# Nanobody variants against a stress-response A/B barrel domain-containing protein

The target is a stress-response A/B barrel domain-containing protein from Magnoliopsida.

Target sequence: MGDLKHLVLVKFKEGVVVEDIIQGMTKLVSSVDLVKSFEWGQDVGTEEMLRQGFTHAFMLTFKNSEDLASYVTHPSHLEFAIIFSAAIEKVMLFDFPSVIVKP

Starting nanobody, numbered sequentially rather than by an antibody scheme: QLQLVESGGGLVQAGGSMRLSCAASGTISLYDVGWHRQAPGKQRELVARIVLGNTYYDDSVKGRFTISRDNTKNTVYLQMNSLKVEDTAVYYCAATPYFKSRRTGEYDYWGQGTQVTVSS

Predicted complex (target, then binder):
Amino acid sequence: MGDLKHLVLVKFKEGVVVEDIIQGMTKLVSSVDLVKSFEWGQDVGTEEMLRQGFTHAFMLTFKNSEDLASYVTHPSHLEFAIIFSAAIEKVMLFDFPSVIVKP
Amino acid sequence: QLQLVESGGGLVQAGGSMRLSCAASGTISLYDVGWHRQAPGKQRELVARIVLGNTYYDDSVKGRFTISRDNTKNTVYLQMNSLKVEDTAVYYCAATPYFKSRRTGEYDYWGQGTQVTVSS
């Protein structure tokens, strides 16, 4: 059983300074030992209907679901979540234990 | 312990509009919040839901109702337009932390409800 992936797809509200949100998320992740890795990216121009309006992806890696649960209840995460929730128009959360097929 | 207080209900003629408010004692943006309604003799049903940036509506209210949230006032709203006699019910606001909502969609905290009566 591989690590637990926490995938977050986001569309930000008009007028949001996205760089500030990403900087805040990076600071949060750096301050919490539970996160094994963090990467993010902006969509490269995928057709709107296929990406359903989402523009950014964030992927966090945890050892297991227990560590993810501890992360989401961590005081630093709760503080950031207030800021994050105000900045987003919509979000998709998708958590899965990774299956490594091509290591 | 989160406290929820609904307001804004009352009597309205069919075709009219009404806005319900759900004031929370805590940081509402951290909650999965649902408006529910219960008509006389019927089971309580979810009408609209807001969690993080996402909204969901029951088919019976799509295009007529809009759920929204004001984080500075810790308040969730239900704007109800084109009201029908069938919308008559007690409307309840309910909430649970968004990180707990994965457990079947059950809500931990409930308001006392506000009556909406739509007359023809």

The structures and binding effects described here may be plausible, but all are computed rather than measured.

## CDR1 and CDR2 against helix and strand

The first variant changes the binder's Thr27 to Ile and Leu30 to Gln in CDR1, and Asn54 to Ser in CDR2. It scores far below the start, which remains the parent sequence until a variant improves on it. In the parent, Thr27 rests against the target's helical Ile82, Leu30 covers target Ala81 and Ile82, and Asn54 hydrogen-bonds to the backbone of target Val91, in a strand. The variant cannot be placed reliably on the target. A polar Gln may suit the hydrophobic helix poorly, and Ser may be too short for the bond, but their effects cannot be separated.

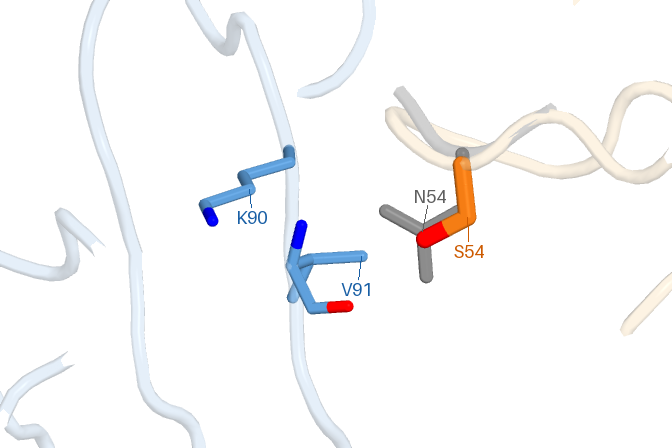
Asn54 to Ser, overlaid on the parent's pose, with the old side chain gray, the new one orange, and target Lys90 and Val91 blue. The close-ups each come from a single predicted structure, whose polar contacts are dashed; the text follows the consensus of the predictions, so the two can differ.

Changing Gly53 to Gln and Asn54 to Met in CDR2, with Arg102 to Tyr in CDR3, is expected to reduce affinity sharply. In the parent, Gly53 only grazes target residues Ile88 to Val91, and Arg102 makes no lasting contact. No dependable binding mode emerges for the variant. Met lacks the hydrogen-bonding amide of Asn, which is one possible cause.

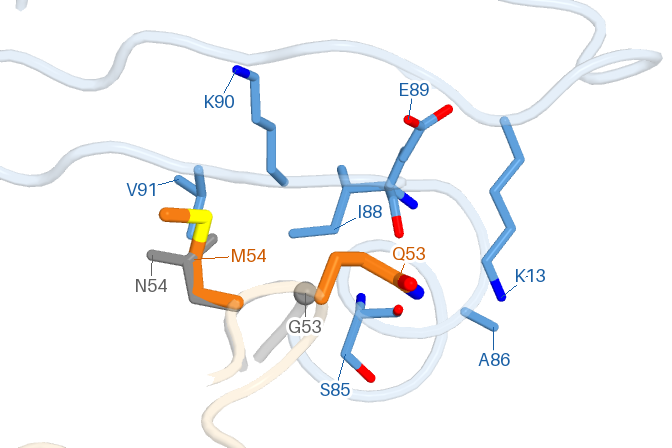
Gly53 to Gln and Asn54 to Met, overlaid on the parent's pose near target Ile88, Glu89, Lys90 and Val91.

On its own, Gly53 to Tyr scores far below the parent sequence. Light contact with the target's strand gives way to an uncertain placement of the whole binder. The large aromatic ring may not fit where CDR2 approaches the target.

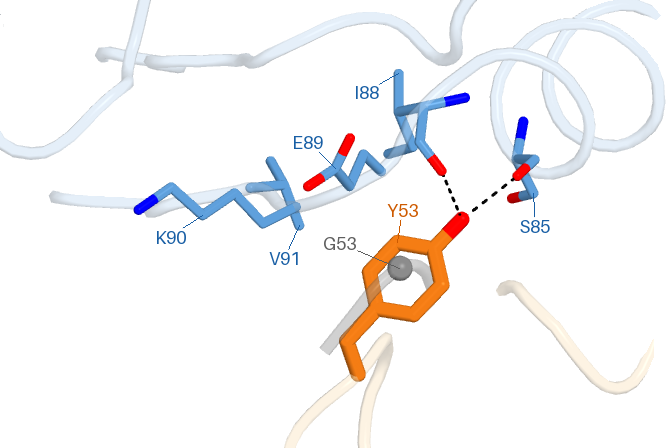
Gly53 to Tyr beside target Ser85 and Ile88 through Val91.

A variant combining Ser29 to His in CDR1 with Leu52 to Gly and Gly53 to Val in CDR2 also scores far below the parent. Beforehand, Ser29 skims target Ile82 and Ser85, while Leu52 lies against target Val91. Afterwards, the complex is too uncertain to read. Removing the Leu side chain plausibly costs hydrophobic packing, although any of the three substitutions could contribute.

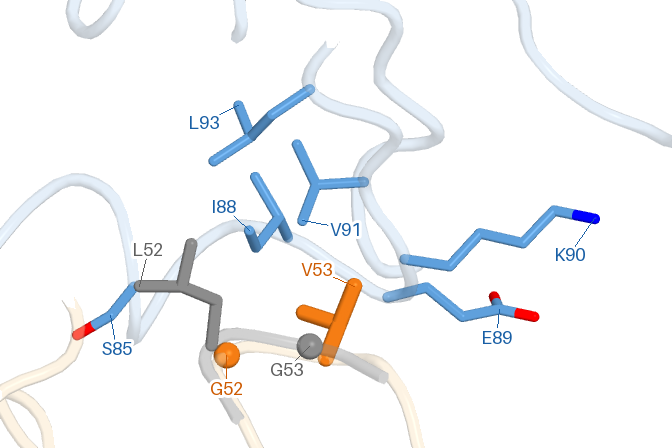
Leu52 to Gly and Gly53 to Val, superimposed on the parent's pose near target Ile88, Lys90, Val91 and Leu93.

## CDR3 and CDR1 along the helical surface

Phe99 to Tyr, in CDR3, is expected to enhance affinity, and this variant becomes the parent sequence. Both rings sit against the target's helical residues Val72, Thr73 and Leu78. Tyr preserves that aromatic packing and adds a hydroxyl, which might suit a partly exposed site, but the unchanged contacts do not explain the gain.

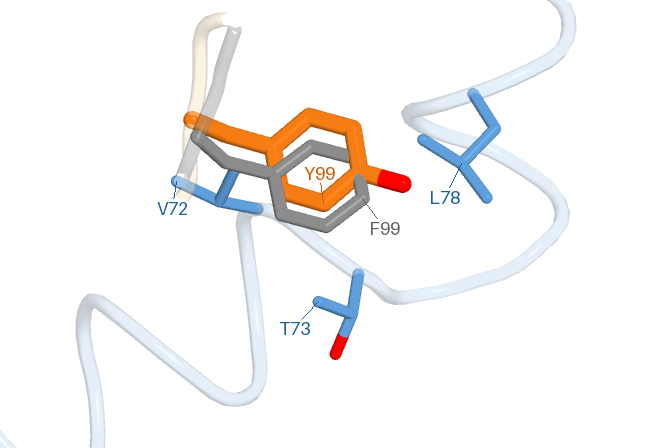
Phe99 to Tyr with target Val72, Thr73 and Leu78.

Ser29 to Arg scores far below the new parent. The small Ser only brushes target Ile82 and Ser85, and with Arg the binder has no well-defined position. A long, charged side chain is probably hard to accommodate beside this largely hydrophobic stretch of helix.

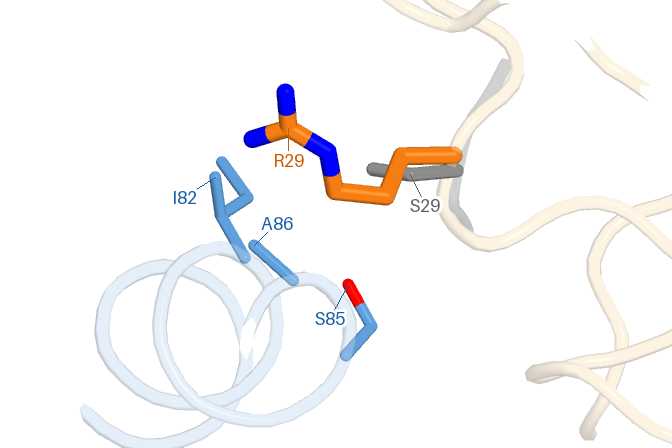
Ser29 to Arg near target Ile82, Ser85 and Ala86.

At the neighbouring binder position, Leu30 to Trp is expected to reduce affinity greatly. Leu fits against target Ala81 and Ile82, whereas the Trp variant yields no trustworthy arrangement. Both side chains are hydrophobic, so the size and rigid shape of the indole are the likelier problem.

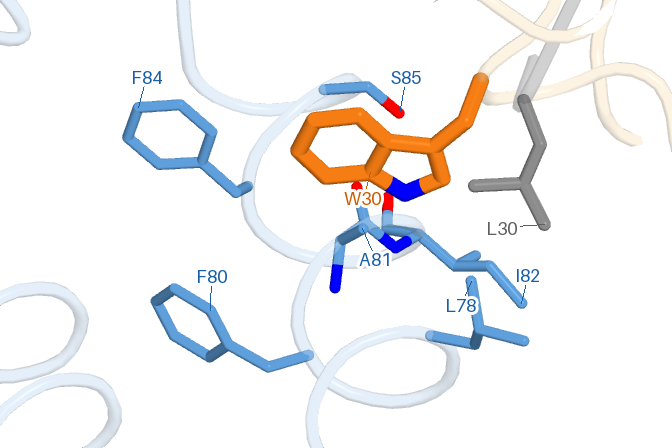
Leu30 to Trp, overlaid on the parent's pose near target Leu78, Ala81, Ile82 and Ser85.

Together, Leu52 to Phe in CDR2 and Tyr98 to Arg and Tyr99 to Gln in CDR3 score far below the parent sequence. In the parent, Leu52 meets target Val91, Tyr98 lightly touches target His77 and Ala81, and Tyr99 covers the patch around target Val72. The variant's contacts cannot be assigned with confidence. Trading two aromatic rings for flexible polar chains may cost packing, and Phe may crowd the strand, but neither effect is isolated.

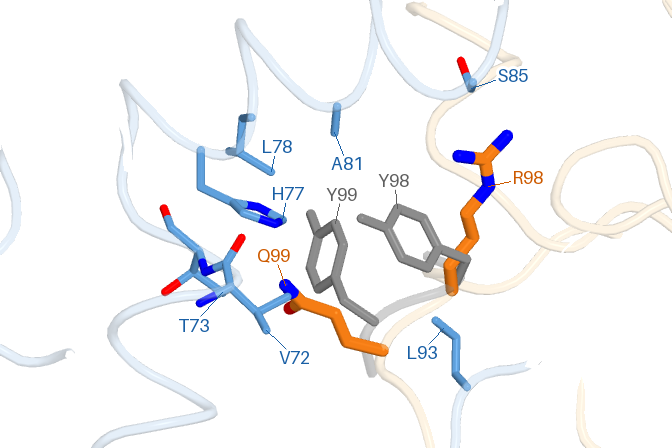
Tyr98 to Arg and Tyr99 to Gln, laid over the parent's pose with target Val72, Thr73, His77, Leu78 and Ala81.

## CDR2 beside the strand

Gly53 to Gln, now as a single substitution, scores far below the parent. Gly sits just within reach of target Ile88, Glu89 and Lys90, and no convincing complex forms with Gln in its place. Taken with the Tyr result, this suggests that long or bulky side chains with polar ends suit the site poorly.

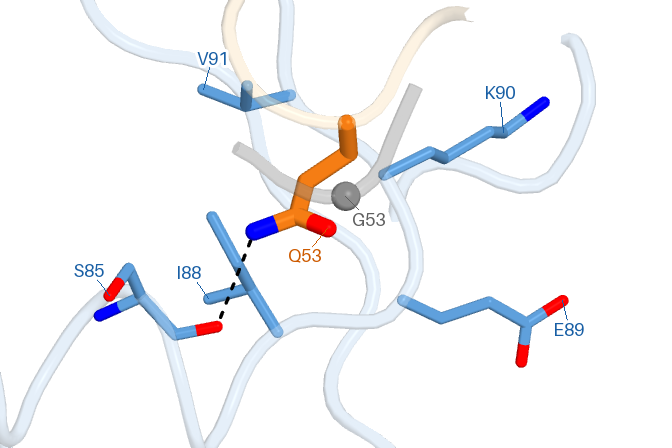
Gly53 to Gln alongside target Ile88, Glu89, Lys90 and Val91.

Changing Asn54 to Phe is expected to reduce affinity substantially. Asn lies against target Lys90 and Val91 and hydrogen-bonds to the Val91 backbone, while the Phe variant has no reliable placement. Exposed backbone groups on a strand favor a polar partner, and a phenyl ring presumably cannot fill that role.

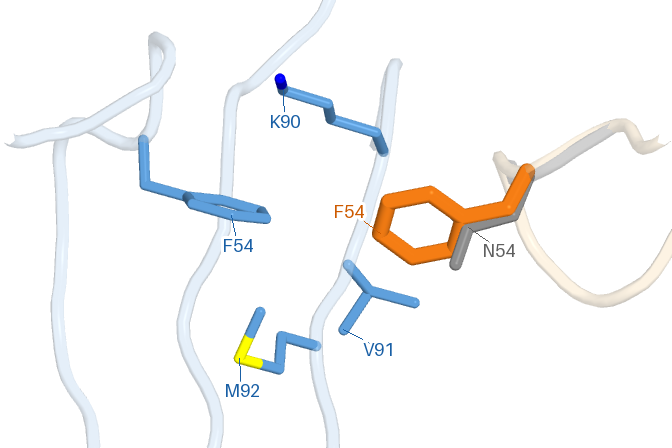
Asn54 to Phe in the binder, overlaid on the parent's pose near target Lys90, Val91 and Met92.

## Position 99 and the loops facing Ile82 and Ile88

With Tyr99 to Arg, the binder scores far below the parent sequence. Tyr spans target Val72, Thr73 and Leu78, but where Arg would settle is unclear because the binding mode is poorly defined. This parent may depend on the ring to hold CDR3 against the helical surface.

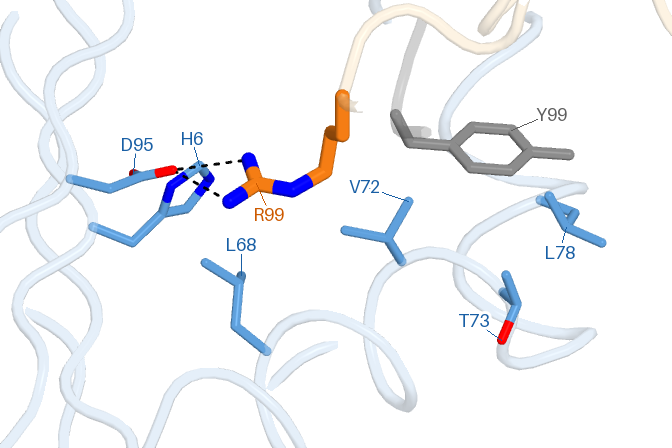
Tyr99 to Arg with target Leu68, Val72, Thr73, Leu78 and Asp95.

The next variant combines Ser29 to Val in CDR1 with Val51 to Ile and Gly53 to Val in CDR2. It scores far above the parent, and all three substitutions are carried forward alongside Tyr99. Where Ser and Gly made only glancing contact, Val29 now nestles against target Ala81 and Ile82, and Val53 against target Ile88 and Lys90. Position 51 has no persistent target contact as either Val or Ile.

Other binder residues shift too. Leu30 leaves target Ile82 and gains Val72 and His77, while framework Asn71 picks up Ile82 and Thr27 loses it. Asn54 keeps its hydrogen bond to target Val91 but gives up its packing there. Compact hydrophobic side chains plausibly fill gaps at both helix and strand, though no single substitution can take the credit. Val53 also appeared in the poorly scoring variant with His29 and Gly52, so it does not guarantee a gain.

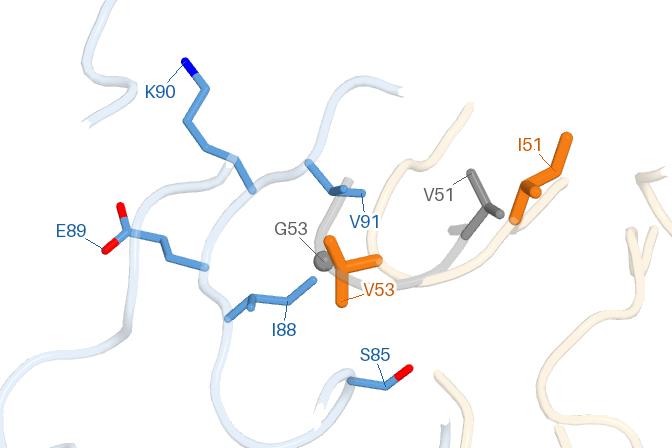
Gly53 to Val and Val51 to Ile, with target Ser85 and Ile88 through Val91.

On this new parent sequence, Tyr99 to Arg scores about level, and Tyr is retained. Tyr contacts target Val72 and Thr73, whereas Arg lies along target Leu68 and Val72 and forms a salt bridge with target Asp95. Binder Leu30 also loses touch with target His77. The charge pair may offset the lost packing, or the firmer contacts from CDR1 and CDR2 may make the ring less important. Either way, the predicted cost of a substitution can depend heavily on the rest of the binder.

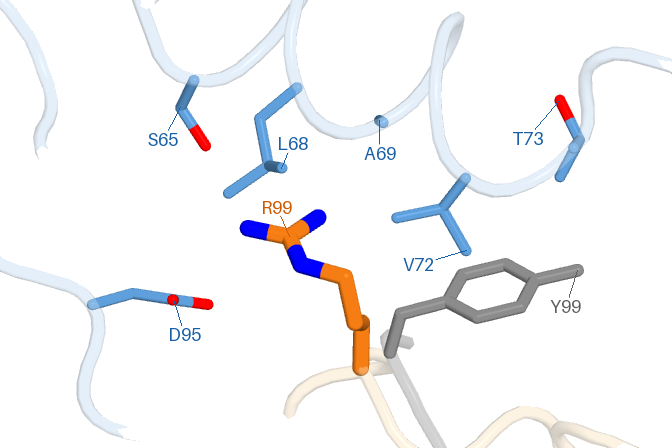
Tyr99 to Arg among target Leu68, Ala69, Val72, Thr73 and Asp95.

## The Val91 backbone and nearby hydrophobic surfaces

Val53 to Ile, Tyr98 to Lys and Tyr99 to Gln are together expected to reduce affinity by a wide margin. Ile53 keeps the contacts with target Ile88 and Lys90 and extends to Glu89 and Val91. Lys98 touches target Leu93, as Tyr98 does in this parent, and Gln99 keeps target Val72 while trading Thr73 for Ala69. Meanwhile, target Val91 loses both its packing with binder Leu52 and its hydrogen bond to binder Asn54. The larger Ile may nudge CDR2 out of position, although the CDR3 substitutions could matter as much.

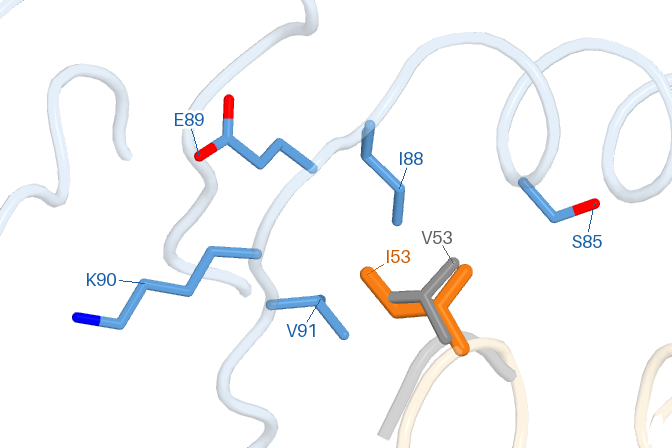
Val53 to Ile next to target Ile88, Glu89, Lys90 and Val91.

Asn54 to Leu alone scores far below the parent sequence. Leu is close to Asn in size, but its side chain cannot hydrogen-bond, and it scarcely reaches target Val91. Elsewhere, binder Thr27 takes over from Leu30 against target Leu78, and binder Tyr99 gains target Ala69. Because the substitution mainly alters polarity, it is the clearest sign that the bond to the strand backbone matters.

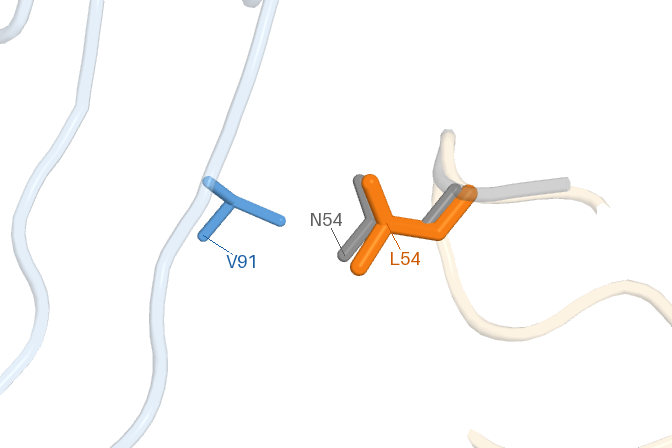
Asn54 to Leu beside target Val91.

Combining Leu30 to His, Asn54 to Ile and Tyr99 to Ser is expected to reduce affinity steeply. Leu30 spans target Val72, His77 and Leu78, of which His30 keeps only Leu78. Ile54 touches target Val91 without the hydrogen bond, and Ser99 retains target Val72 but not Thr73. All three loops give something up, so the cost may well be shared.

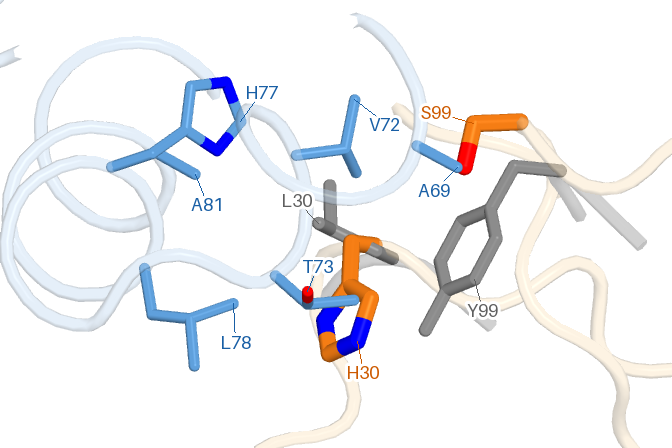
Leu30 to His and Tyr99 to Ser, with target Val72, Thr73, His77 and Leu78.

A variant carrying Val29 to Ile, Leu52 to Tyr and Val53 to Lys scores far below the parent. In the parent, Val29 meets target Ala81 and Ile82, Leu52 meets Val91, and Val53 meets Ile88 and Lys90. The variant finds no convincing position on the target. Every replacement is larger, so crowding is plausible, and Lys53 would bring a positive charge near the target's Lys90. Neither explanation is tested separately.

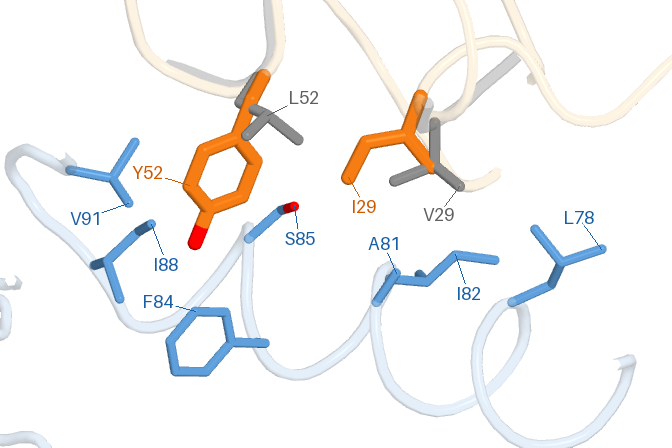
Val29 to Ile and Leu52 to Tyr, superimposed on the parent's pose near target Ala81, Ile82, Ile88 and Val91.

Changing Leu30 to Asp, Val53 to Leu and Tyr99 to Val is expected to reduce affinity greatly. Asp30 keeps target Val72 and hydrogen-bonds to His77 but loses Leu78. Leu53 adds target Val91 to Ile88 and Lys90, and Val99 keeps target Val72 while leaving Thr73 for Leu68 and Ala69. Binder Thr27, Pro97 and Tyr98 gain contacts with target Leu78, Thr73 and Val72, respectively, yet Asn54 loses its bond to the strand. That loss also accompanied Ile53, which hints that a larger residue here displaces its neighbour. Placing a charged Asp against a hydrophobic patch may add to the cost.

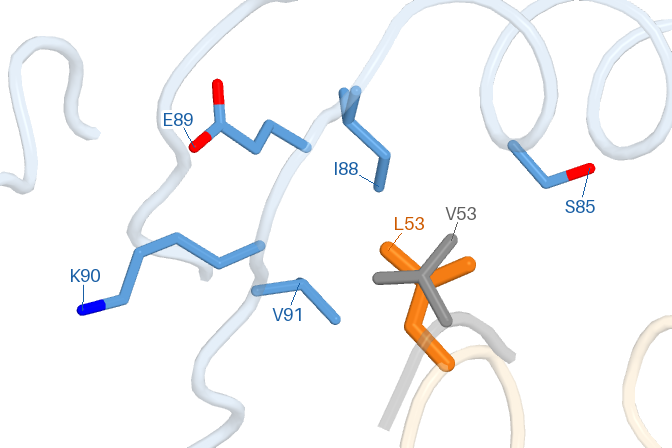
Val53 to Leu with target Ser85 and Ile88 through Val91.

## The interface as a whole

The best design of the series carries Ser29 to Val, Val51 to Ile, Gly53 to Val and Phe99 to Tyr. It scores far above the start, and its interface is predicted with moderate confidence.

Final sequence: QLQLVESGGGLVQAGGSMRLSCAASGTIVLYDVGWHRQAPGKQRELVARIILVNTYYDDSVKGRFTISRDNTKNTVYLQMNSLKVEDTAVYYCAATPYYKSRRTGEYDYWGQGTQVTVSS

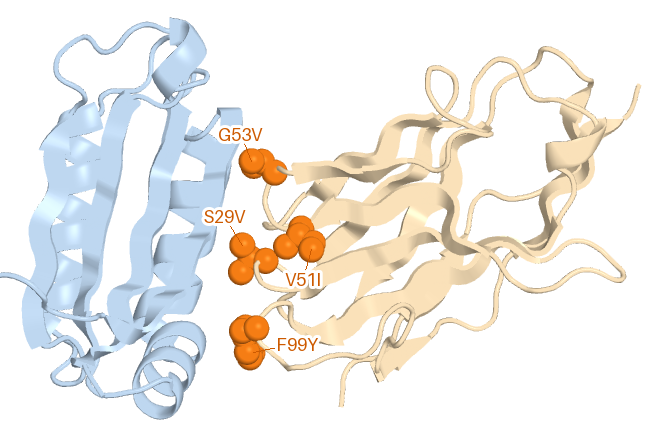
The final complex, with the target pale blue, the binder pale orange, and the side chains that differ from the start as orange spheres.

On the target's helices, the predictions favor modestly sized hydrophobic side chains from CDR1: Val29 against Ala81 and Ile82, and Leu30 against Val72, His77 and Leu78. In CDR3, Tyr98 meets target Leu93, and Tyr99 covers target Val72 and Thr73. Tyr is preferred to Phe at 99, while Arg matches Tyr only in the design that also has Val29, Ile51 and Val53.

Along the target's strand, they favor CDR2 pairing close packing with a polar anchor: Leu52 against Val91, a compact Val53 against Ile88 and Lys90, and Asn54 hydrogen-bonded to the Val91 backbone.

The clearest choices to avoid in the binder are Arg at 29, Trp at 30, Gln or Tyr at 53, and hydrophobic replacements for Asn54. Combined substitutions also argue, less directly, against polar residues at 30, removing or enlarging the side chain at 52, and going beyond the size of Val at 53. In these predictions, extra packing elsewhere never makes up for losing the hydrogen bond to the target's Val91.